Substitutions in a nanobody modeled against an acyl carrier protein

The target was an acyl carrier protein from Acidimicrobiia: MKTLTNEAANAIVVEAICAVAPDTANELAGIGLDQDVFQALELDSMDHVNVITRIWEETGIEIAERDYGRLRTLDSLTTFLISAMGSGSERPKSV

The starting nanobody, numbered sequentially along its chain: QVQLQESGGGLVQPGGSLRLSCAASGTIFSVGALGWYRQAPGKERELVASILKSGIAFYAESVEGRFTISRDNVKNTLYLQMNSLKPEDTAMYYCRDFRSGSWGQGTQVTVSS

A model of the two together, with the target as the first chain:
């Protein structure tokens, strides 16, 4: 069962890529969720940063630079946002 | 940073309506996304509605067509209009500012006959 967080995160990622690279919108639908979307769309490192910046602009959710390298697929970007937007499944731990 | 206070919860009969408010204080109410979450007893907290900086809104399937998220940037306030309430909507409702990651204290909504 999909939650609002999954649908919202996917929409945010897709919108961000399309905003940065509008000429790629038709190709985006054919890209696998675990495929490097920037490589597949022939987008460079500046486009990658611009997509991350767009996500931050829309959501306010900050993405640390140490995470940029692992955030290159539709699945990884969506999963990151799902975690950040939170379903409430992560509980604070005090040890 | 941002301090959030929810209000507008209460006890309501099935089919009734409530309007939740979330007021921000401190430096600034977010220029990013805002959301309403809920947590029923024994369940995980879930996002039920969110609104992006651009104004695009998303809703959980369980509340689509019944709940409306909105914000008033002049009053620095986030709203959740809840119509056609059902017992399964019973939960503590929280607002969240995604830029700061801040949560409010919560407001209880109880839908019972």
């Amino acid at each position: 069962m999909k939650t609002l967080t999954n649908e919202a995160a996917n929409a945010i990622v897709v919108e961000a890529i399309c905003a940065v690279a509008p000429d790629t919108a038709n190709e985006l639908a054919g890209i696998g969720l675990d495929q490097d979307v920037f490589q597949a769309l022939e987008l460079d490192s500046m486009d990658h940063v611009n997509v991350i910046t767009r996500i931050w602009e829309e959501t306010g959710i900050e993405i640390a630079e140490r995470d940029y390298g692992r955030l290159r697929t539709l699945d990884s970007l969506t999963t990151f946002l799902i975690s950040a937007m939170g379903s409430g499944s992560e509980r604070p731990k005090s040890v | 940073q941002v301090q959030l206070q929810e209000s507008g919860g209460g006890l309501v009969q099935p089919g009734g309506s409530l309007r939740l408010s979330c007021a921000a204080s401190g430096t600034i109410f977010s220029v990013g996304a805002l959301g309403w979450y809920r947590q029923a007893p024994g369940k995980e907290r879930e996002l039920v509605a969110s609104i992006l900086k651009s104004g695009i809104a998303f809703y959980a399937e369980s509340v689509e067509g019944r709940f409306t998220i909105s914000r008033d940037n002049v009053k620095n306030t986030l709203y959740l209009q809840m119509n056609s309430l059902k017992p399964e909507d019973t939960a503590m409702y929280y607002c969240r500012d995604f830029r700061s990651g801040s949560w409010g204290q919560g407001t209880q909504v109880t839908v019972s006959s």

All structures and binding outcomes here are predictions from modeled complexes, not measurements.

In the first trial, the A33G+K53R variant was predicted to gain a great deal of affinity, and it became the current lead. In the binder's CDR1, Gly33 kept the backbone hydrogen bonds that Ala33 had made with target Glu58 and Thr59, but gave up the packing against Thr59. In CDR2, Arg53 kept the backbone bond and packing of Lys53 at target Glu58 and also reached target Glu57. A long, positive side chain plausibly suits these acidic residues, but neither substitution could be credited alone.

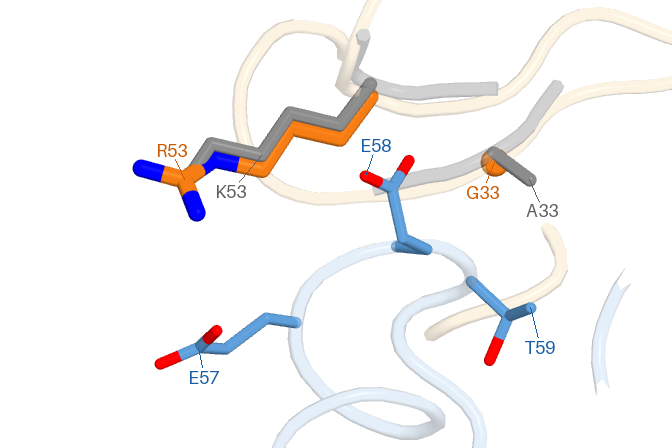
A33G+K53R beside target Glu57, Glu58 and Thr59, with old side chains in gray, new ones in orange and target residues in blue. Only one of the repeated predictions is pictured each time, with dashes for its possible hydrogen bonds; the text follows the consensus of the predictions, so the two can differ.

For predicted binding to the target, F98T was very harmful. Phe98, in the binder's CDR3, had rested against target Ile61 and Met85, whereas the threonine variant could not be placed reliably on the target. A small polar side chain probably cannot cover these hydrophobic residues as a phenyl ring does.

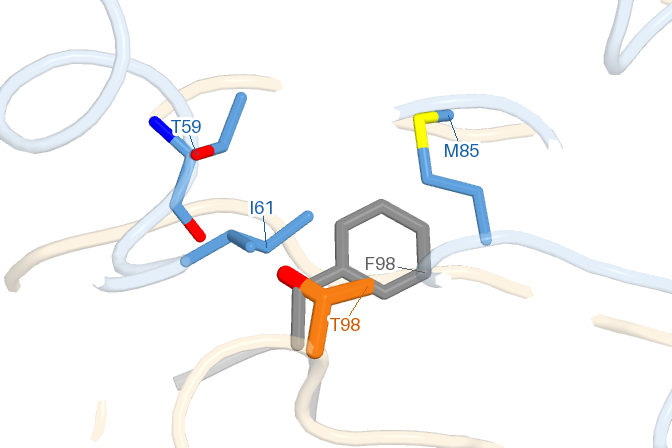
F98T near target Thr59, Ile61 and Met85, with the variant overlaid on the earlier design's pose.

Judged against the current lead, R96E conferred greatly diminished binding in the model. Binder Arg96, in CDR3, had hydrogen bonded to the backbone of target Ala84 and Gly86, where a helix gives way to a loop. With glutamate, no dependable complex emerged. Arginine can donate hydrogen bonds to backbone carbonyl oxygens, while the shorter, negative glutamate cannot and would probably repel them.

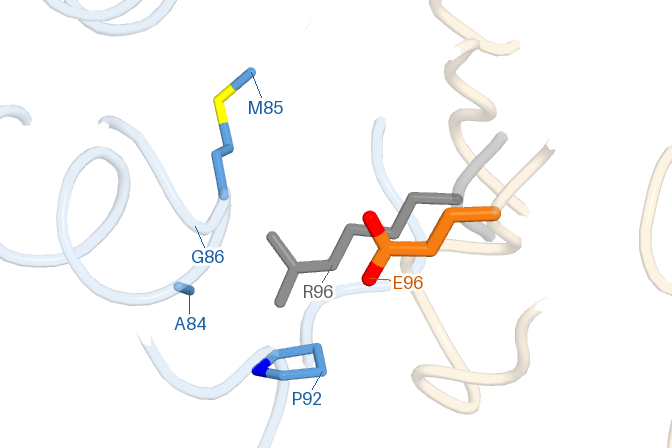
R96E with target Ala84, Met85, Gly86 and Pro92.

What F58I produced was weaker predicted binding. Binder Phe58, in CDR2, had lain against Ala8 and Ala11 on a target helix. Ile58 still touched both and added target Ile12, but binder Glu61 now came close to the like charge of target Glu7. That repulsion may have contributed, and a branched side chain may fit these small alanines less well than a flat ring.

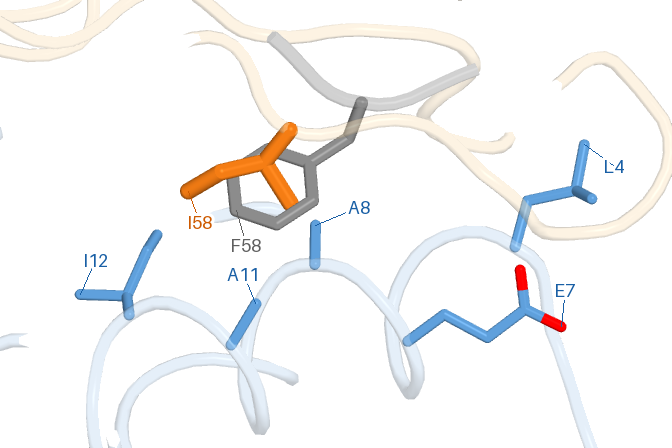
F58I with target Leu4, Glu7, Ala8, Ala11 and Ile12.

Given G33S+S54L+R99S, the variant was expected to fall far short of the current lead. Binder Gly33 had bonded to the backbone of target Glu58 and Thr59, binder Ser54 in CDR2 had hydrogen bonded to target Glu58, and binder Arg99 in CDR3 had leaned on target Gly60. The variant's position on the target was uncertain. Leucine lacks serine's hydrogen-bonding hydroxyl, a possible cause, but all three changes bore on the same short stretch of target and could not be separated.

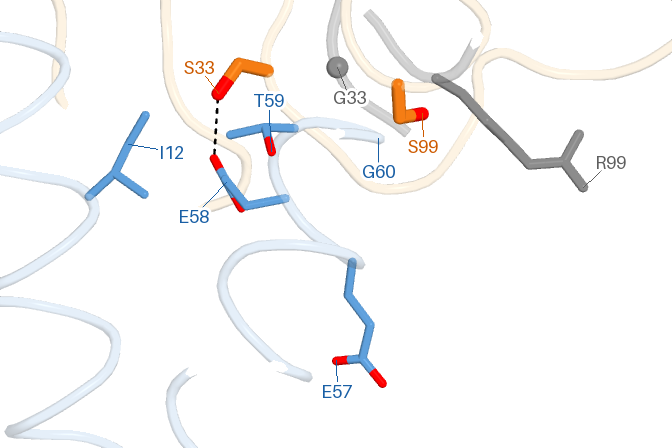
G33S and R99S with target Ile12, Glu57, Glu58, Thr59 and Gly60.

Against the current lead, A57T+G101N likely tied on binding. Neither binder position 57 in CDR2 nor position 101 in CDR3 made steady contact with the target, before or after. The added polar groups apparently had no partner there, and the lead was retained.

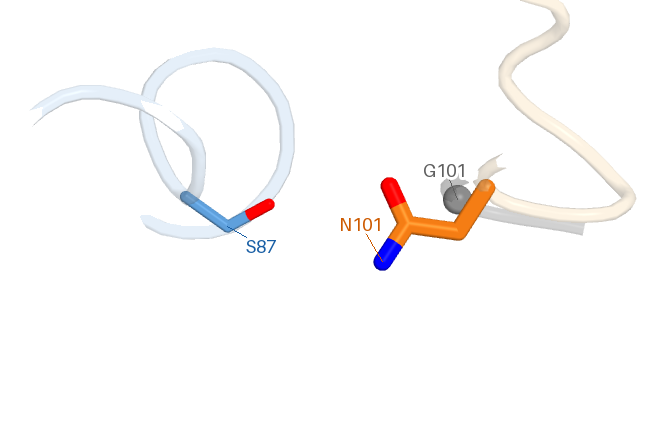
G101N with target Ser87.

The G33N+L52F+F58P variant was predicted to lose much of its affinity. In the lead, binder Gly33 had paired with the backbone of target Glu58 and Thr59, binder Leu52 in CDR2 had touched target Ile12 and Glu58, and binder Phe58 had covered target Ala8 and Ala11. Modeling found no convincing arrangement for the variant. Added bulk at 33 or 52 could have crowded the interface, and proline at 58 could have distorted the binder's backbone, but no single cause was isolated.

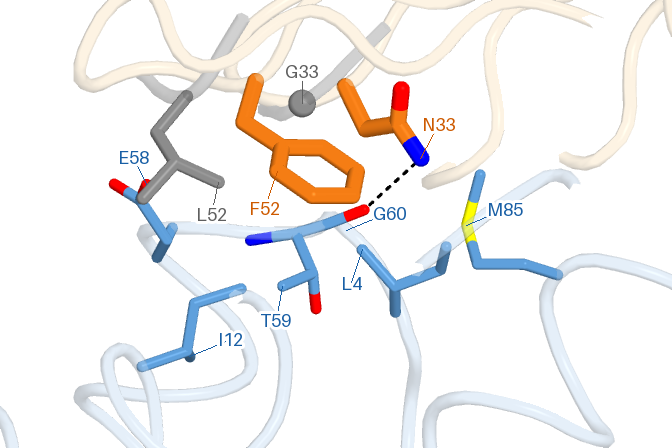
L52F and G33N with target Leu4, Ile12, Glu58, Thr59, Gly60 and Met85.

For modeled binding, Y59R+R96E was severely harmful. Binder Tyr59, in CDR2, had only grazed target Leu4, whereas binder Arg96 had bonded to the backbone of target Ala84 and Gly86. The variant had no reliable placement. R96E alone had already done comparable damage, so the trial showed only that Y59R did not rescue it.

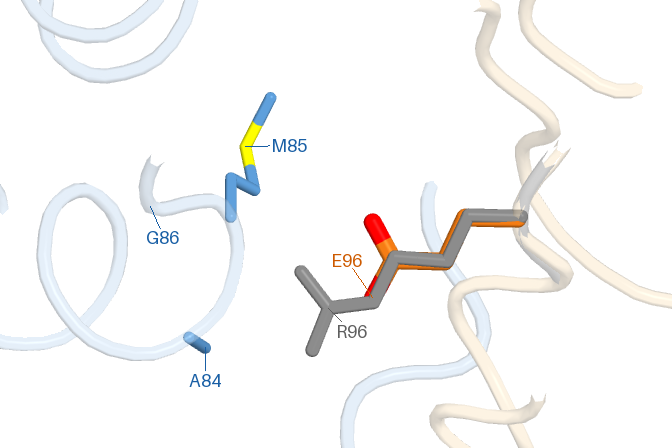
R96E with target Ala84, Met85 and Gly86, the variant superposed on the earlier design's pose.

Judged against the current lead, F58Y conferred essentially no change in predicted binding, and it was not adopted. Binder Tyr58 sat on target Ala8 and Ala11, as phenylalanine had, and also touched target Ile12. Isoleucine had reached the same residues and fared worse, which suggests that the ring's shape mattered more than the extra contact.

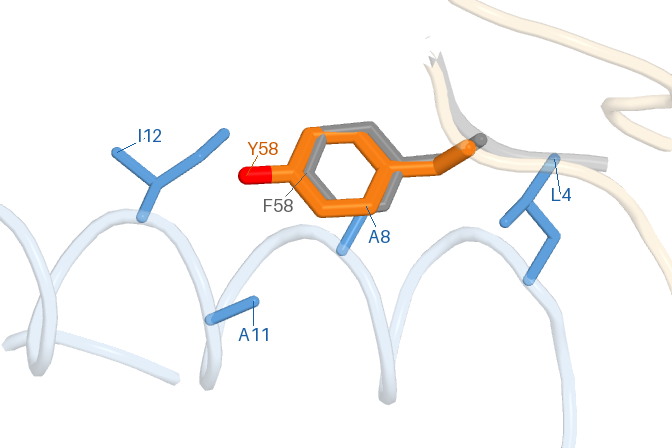
F58Y with target Leu4, Ala8, Ala11 and Ile12.

What R53H+F58M+F98S produced in the model was much weaker binding. Binder Arg53 had engaged target Glu57 and Glu58, binder Phe58 had covered target Ala8 and Ala11, and binder Phe98 had covered target Ile61 and Met85. The new complex was too uncertain to read. F98S was a reasonable suspect because it resembled F98T, though the other substitutions may have contributed.

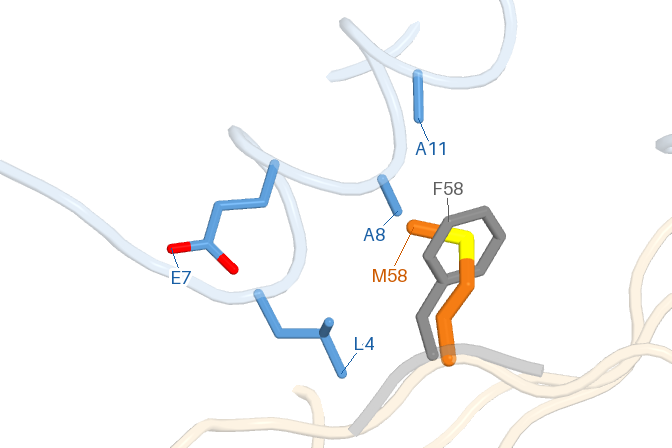
F58M with target Leu4, Glu7, Ala8 and Ala11, the variant overlaid on the earlier design's pose.

Given R99P, the variant was expected to fall short of the current lead. Binder Pro99 still rested on target Gly60, as arginine had, but binder Arg53 lost its packing against target Glu57. Proline restricts the backbone and may have altered how CDR3 sat. Removing a positive charge near an acidic stretch of the target was another possible cost.

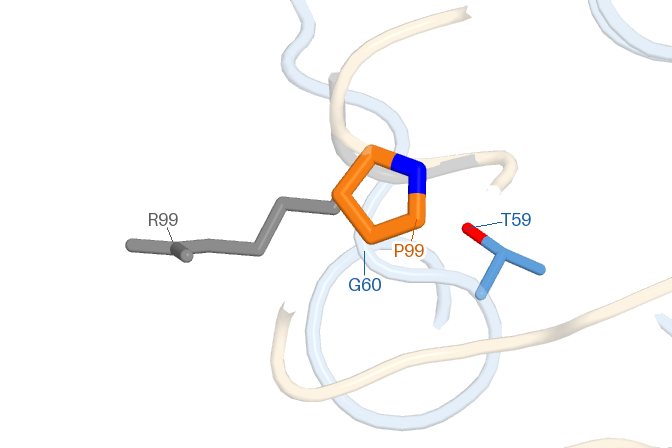
R99P with target Thr59 and Gly60.

Against the current lead, V31R+I56T+A57T likely won on binding, and all three substitutions were carried forward. In the binder's CDR1, Arg31 only brushed target Glu57 and Gly60, as valine had. Positions 56 and 57 in CDR2 had no lasting contact before or after. The contacts therefore did not explain the gain. Longer-range attraction between Arg31 and the target's glutamates was conceivable, but no substitution was tested alone.

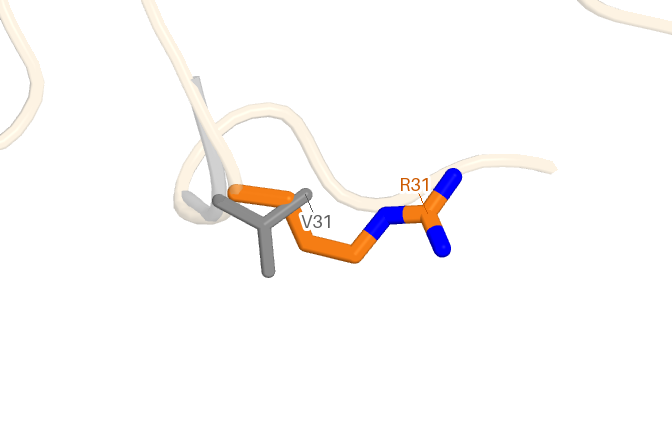
V31R, with no target residue near enough to be drawn.

The R53H variant was predicted to keep about the same affinity, and arginine stayed in the lead. In this design binder Arg53 packed against target Glu58 and shared a backbone hydrogen bond with it, and His53 did both as well. A backbone bond does not require a particular side chain, which may explain the tolerance. The result also suggested that R53H had not been the main problem in R53H+F58M+F98S.

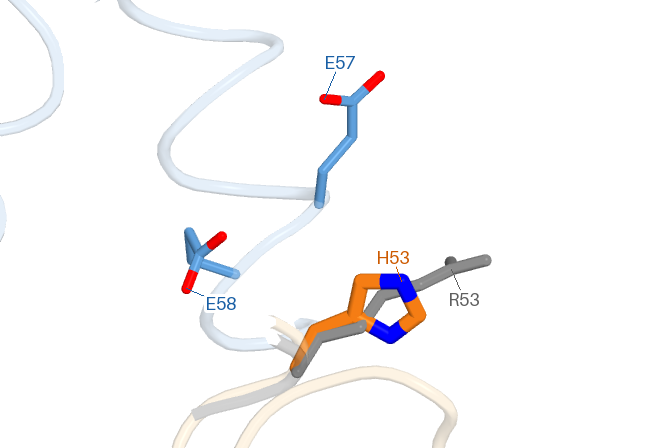
R53H with target Glu57 and Glu58.

For predicted binding, G32E+R99I was very harmful. Binder Gly32, in CDR1, had lightly touched target Glu58, Thr59 and Gly60, and binder Arg99 had packed against that same glycine. The variant could not be positioned with any certainty. Together the substitutions added a negative charge and removed a positive one beside the target's glutamates, and Glu32 added bulk where there had been no side chain. Either substitution could have been responsible.

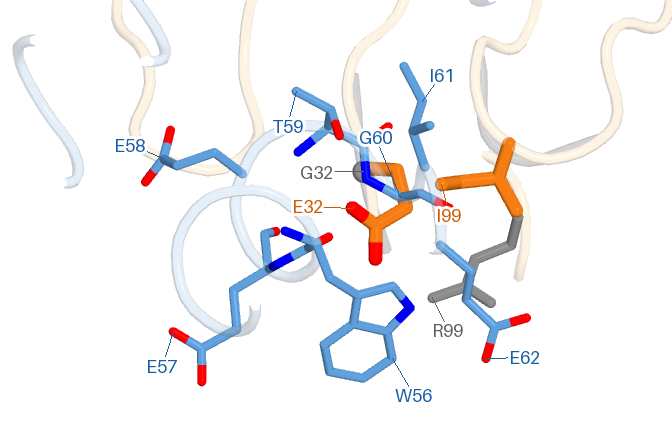
R99I and G32E with target Trp56 through Glu62, the variant superposed on the earlier design's pose.

Judged against the current lead, I28D conferred improved binding in the model, and it was carried forward. Binder position 28, in CDR1, had no steady target contact as either isoleucine or aspartate. The gain belonged to this substitution, but the contacts did not account for it. An indirect effect on the shape of the loop was one possibility.

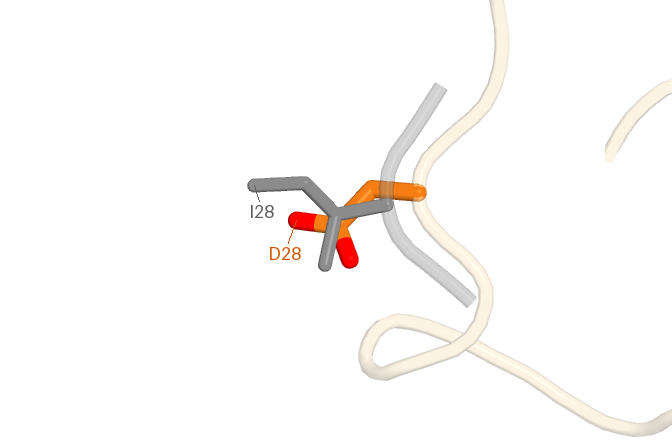
I28D, with no target residue within drawing range.

What F58W+R96L produced was far weaker predicted binding, and the binder shifted on the target. Binder Phe58 had by now been covering target Leu4, Ala8, Ala11 and Ile12, whereas Trp58 lay against Thr5, Glu7 and Ala8. Binder Leu96 lost arginine's bonds to target Ala84 and Gly86 and merely grazed target Thr3. Binder Gly33 lost its backbone bond to target Thr59, and binder Arg45 its packing against target Ser87. Binder Arg53 traded its backbone-to-backbone bond with target Glu58 for a different hydrogen bond to that residue and gained a salt bridge to target Glu57, but it also neared the like charge of target Arg54. An oversized ring, the loss of a hydrogen-bond donor, or both could have caused the shift.

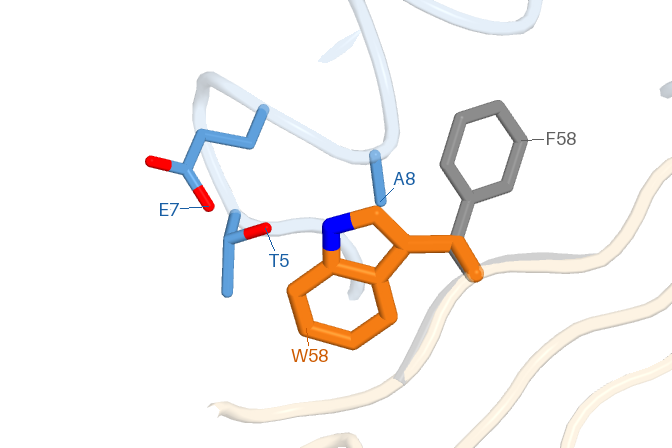
F58W with target Thr5, Glu7 and Ala8, the old binder overlaid on the new pose.

The best design overall carried I28D+V31R+A33G+K53R+I56T+A57T. It was predicted to bind far better than the starting nanobody, with a confidently modeled interface.

Its sequence was: QVQLQESGGGLVQPGGSLRLSCAASGTDFSRGGLGWYRQAPGKERELVASILRSGTTFYAESVEGRFTISRDNVKNTLYLQMNSLKPEDTAMYYCRDFRSGSWGQGTQVTVSS

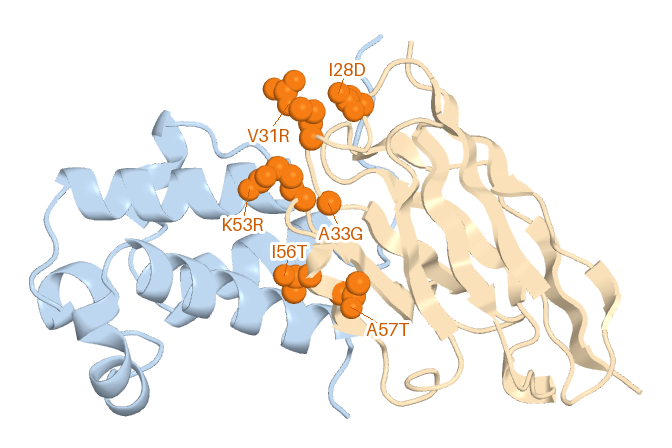
The whole final complex, with the target in pale blue, the binder in pale orange and the side chains that differ from the start as orange spheres.

The predictions favored a binder that held three parts of this target. On the helix bearing Leu4, Ala8, Ala11 and Ile12, they favored phenylalanine or tyrosine at binder position 58, with binder Leu47, Leu52 and Ala60 supplying further nonpolar packing. Around target Ile61 and Ala84 through Ser87, they favored a large hydrophobic side chain, Phe98, and a long hydrogen-bond donor, Arg96. The binder's framework residues Tyr37 and Arg45 added hydrogen bonds there, though neither was varied.

Along target Glu57 through Gly60, the favored design used backbone hydrogen bonds from binder Gly33 and Arg53, a hydrogen bond from Ser54 and packing from Arg99. Arg53 formed a salt bridge with target Glu58 in the final model, yet histidine had served about as well. Changes at the margins, at position 28 alone and at 31, 56 and 57 together, also helped for reasons the contacts did not reveal.

The predictions argued against glutamate at binder position 96, threonine at 98, isoleucine at 58 and proline at 99. Larger side chains at 32, 33, 52 and 54, and tryptophan at 58, also appeared in much weaker designs, but only alongside other substitutions, so the case against each was less certain.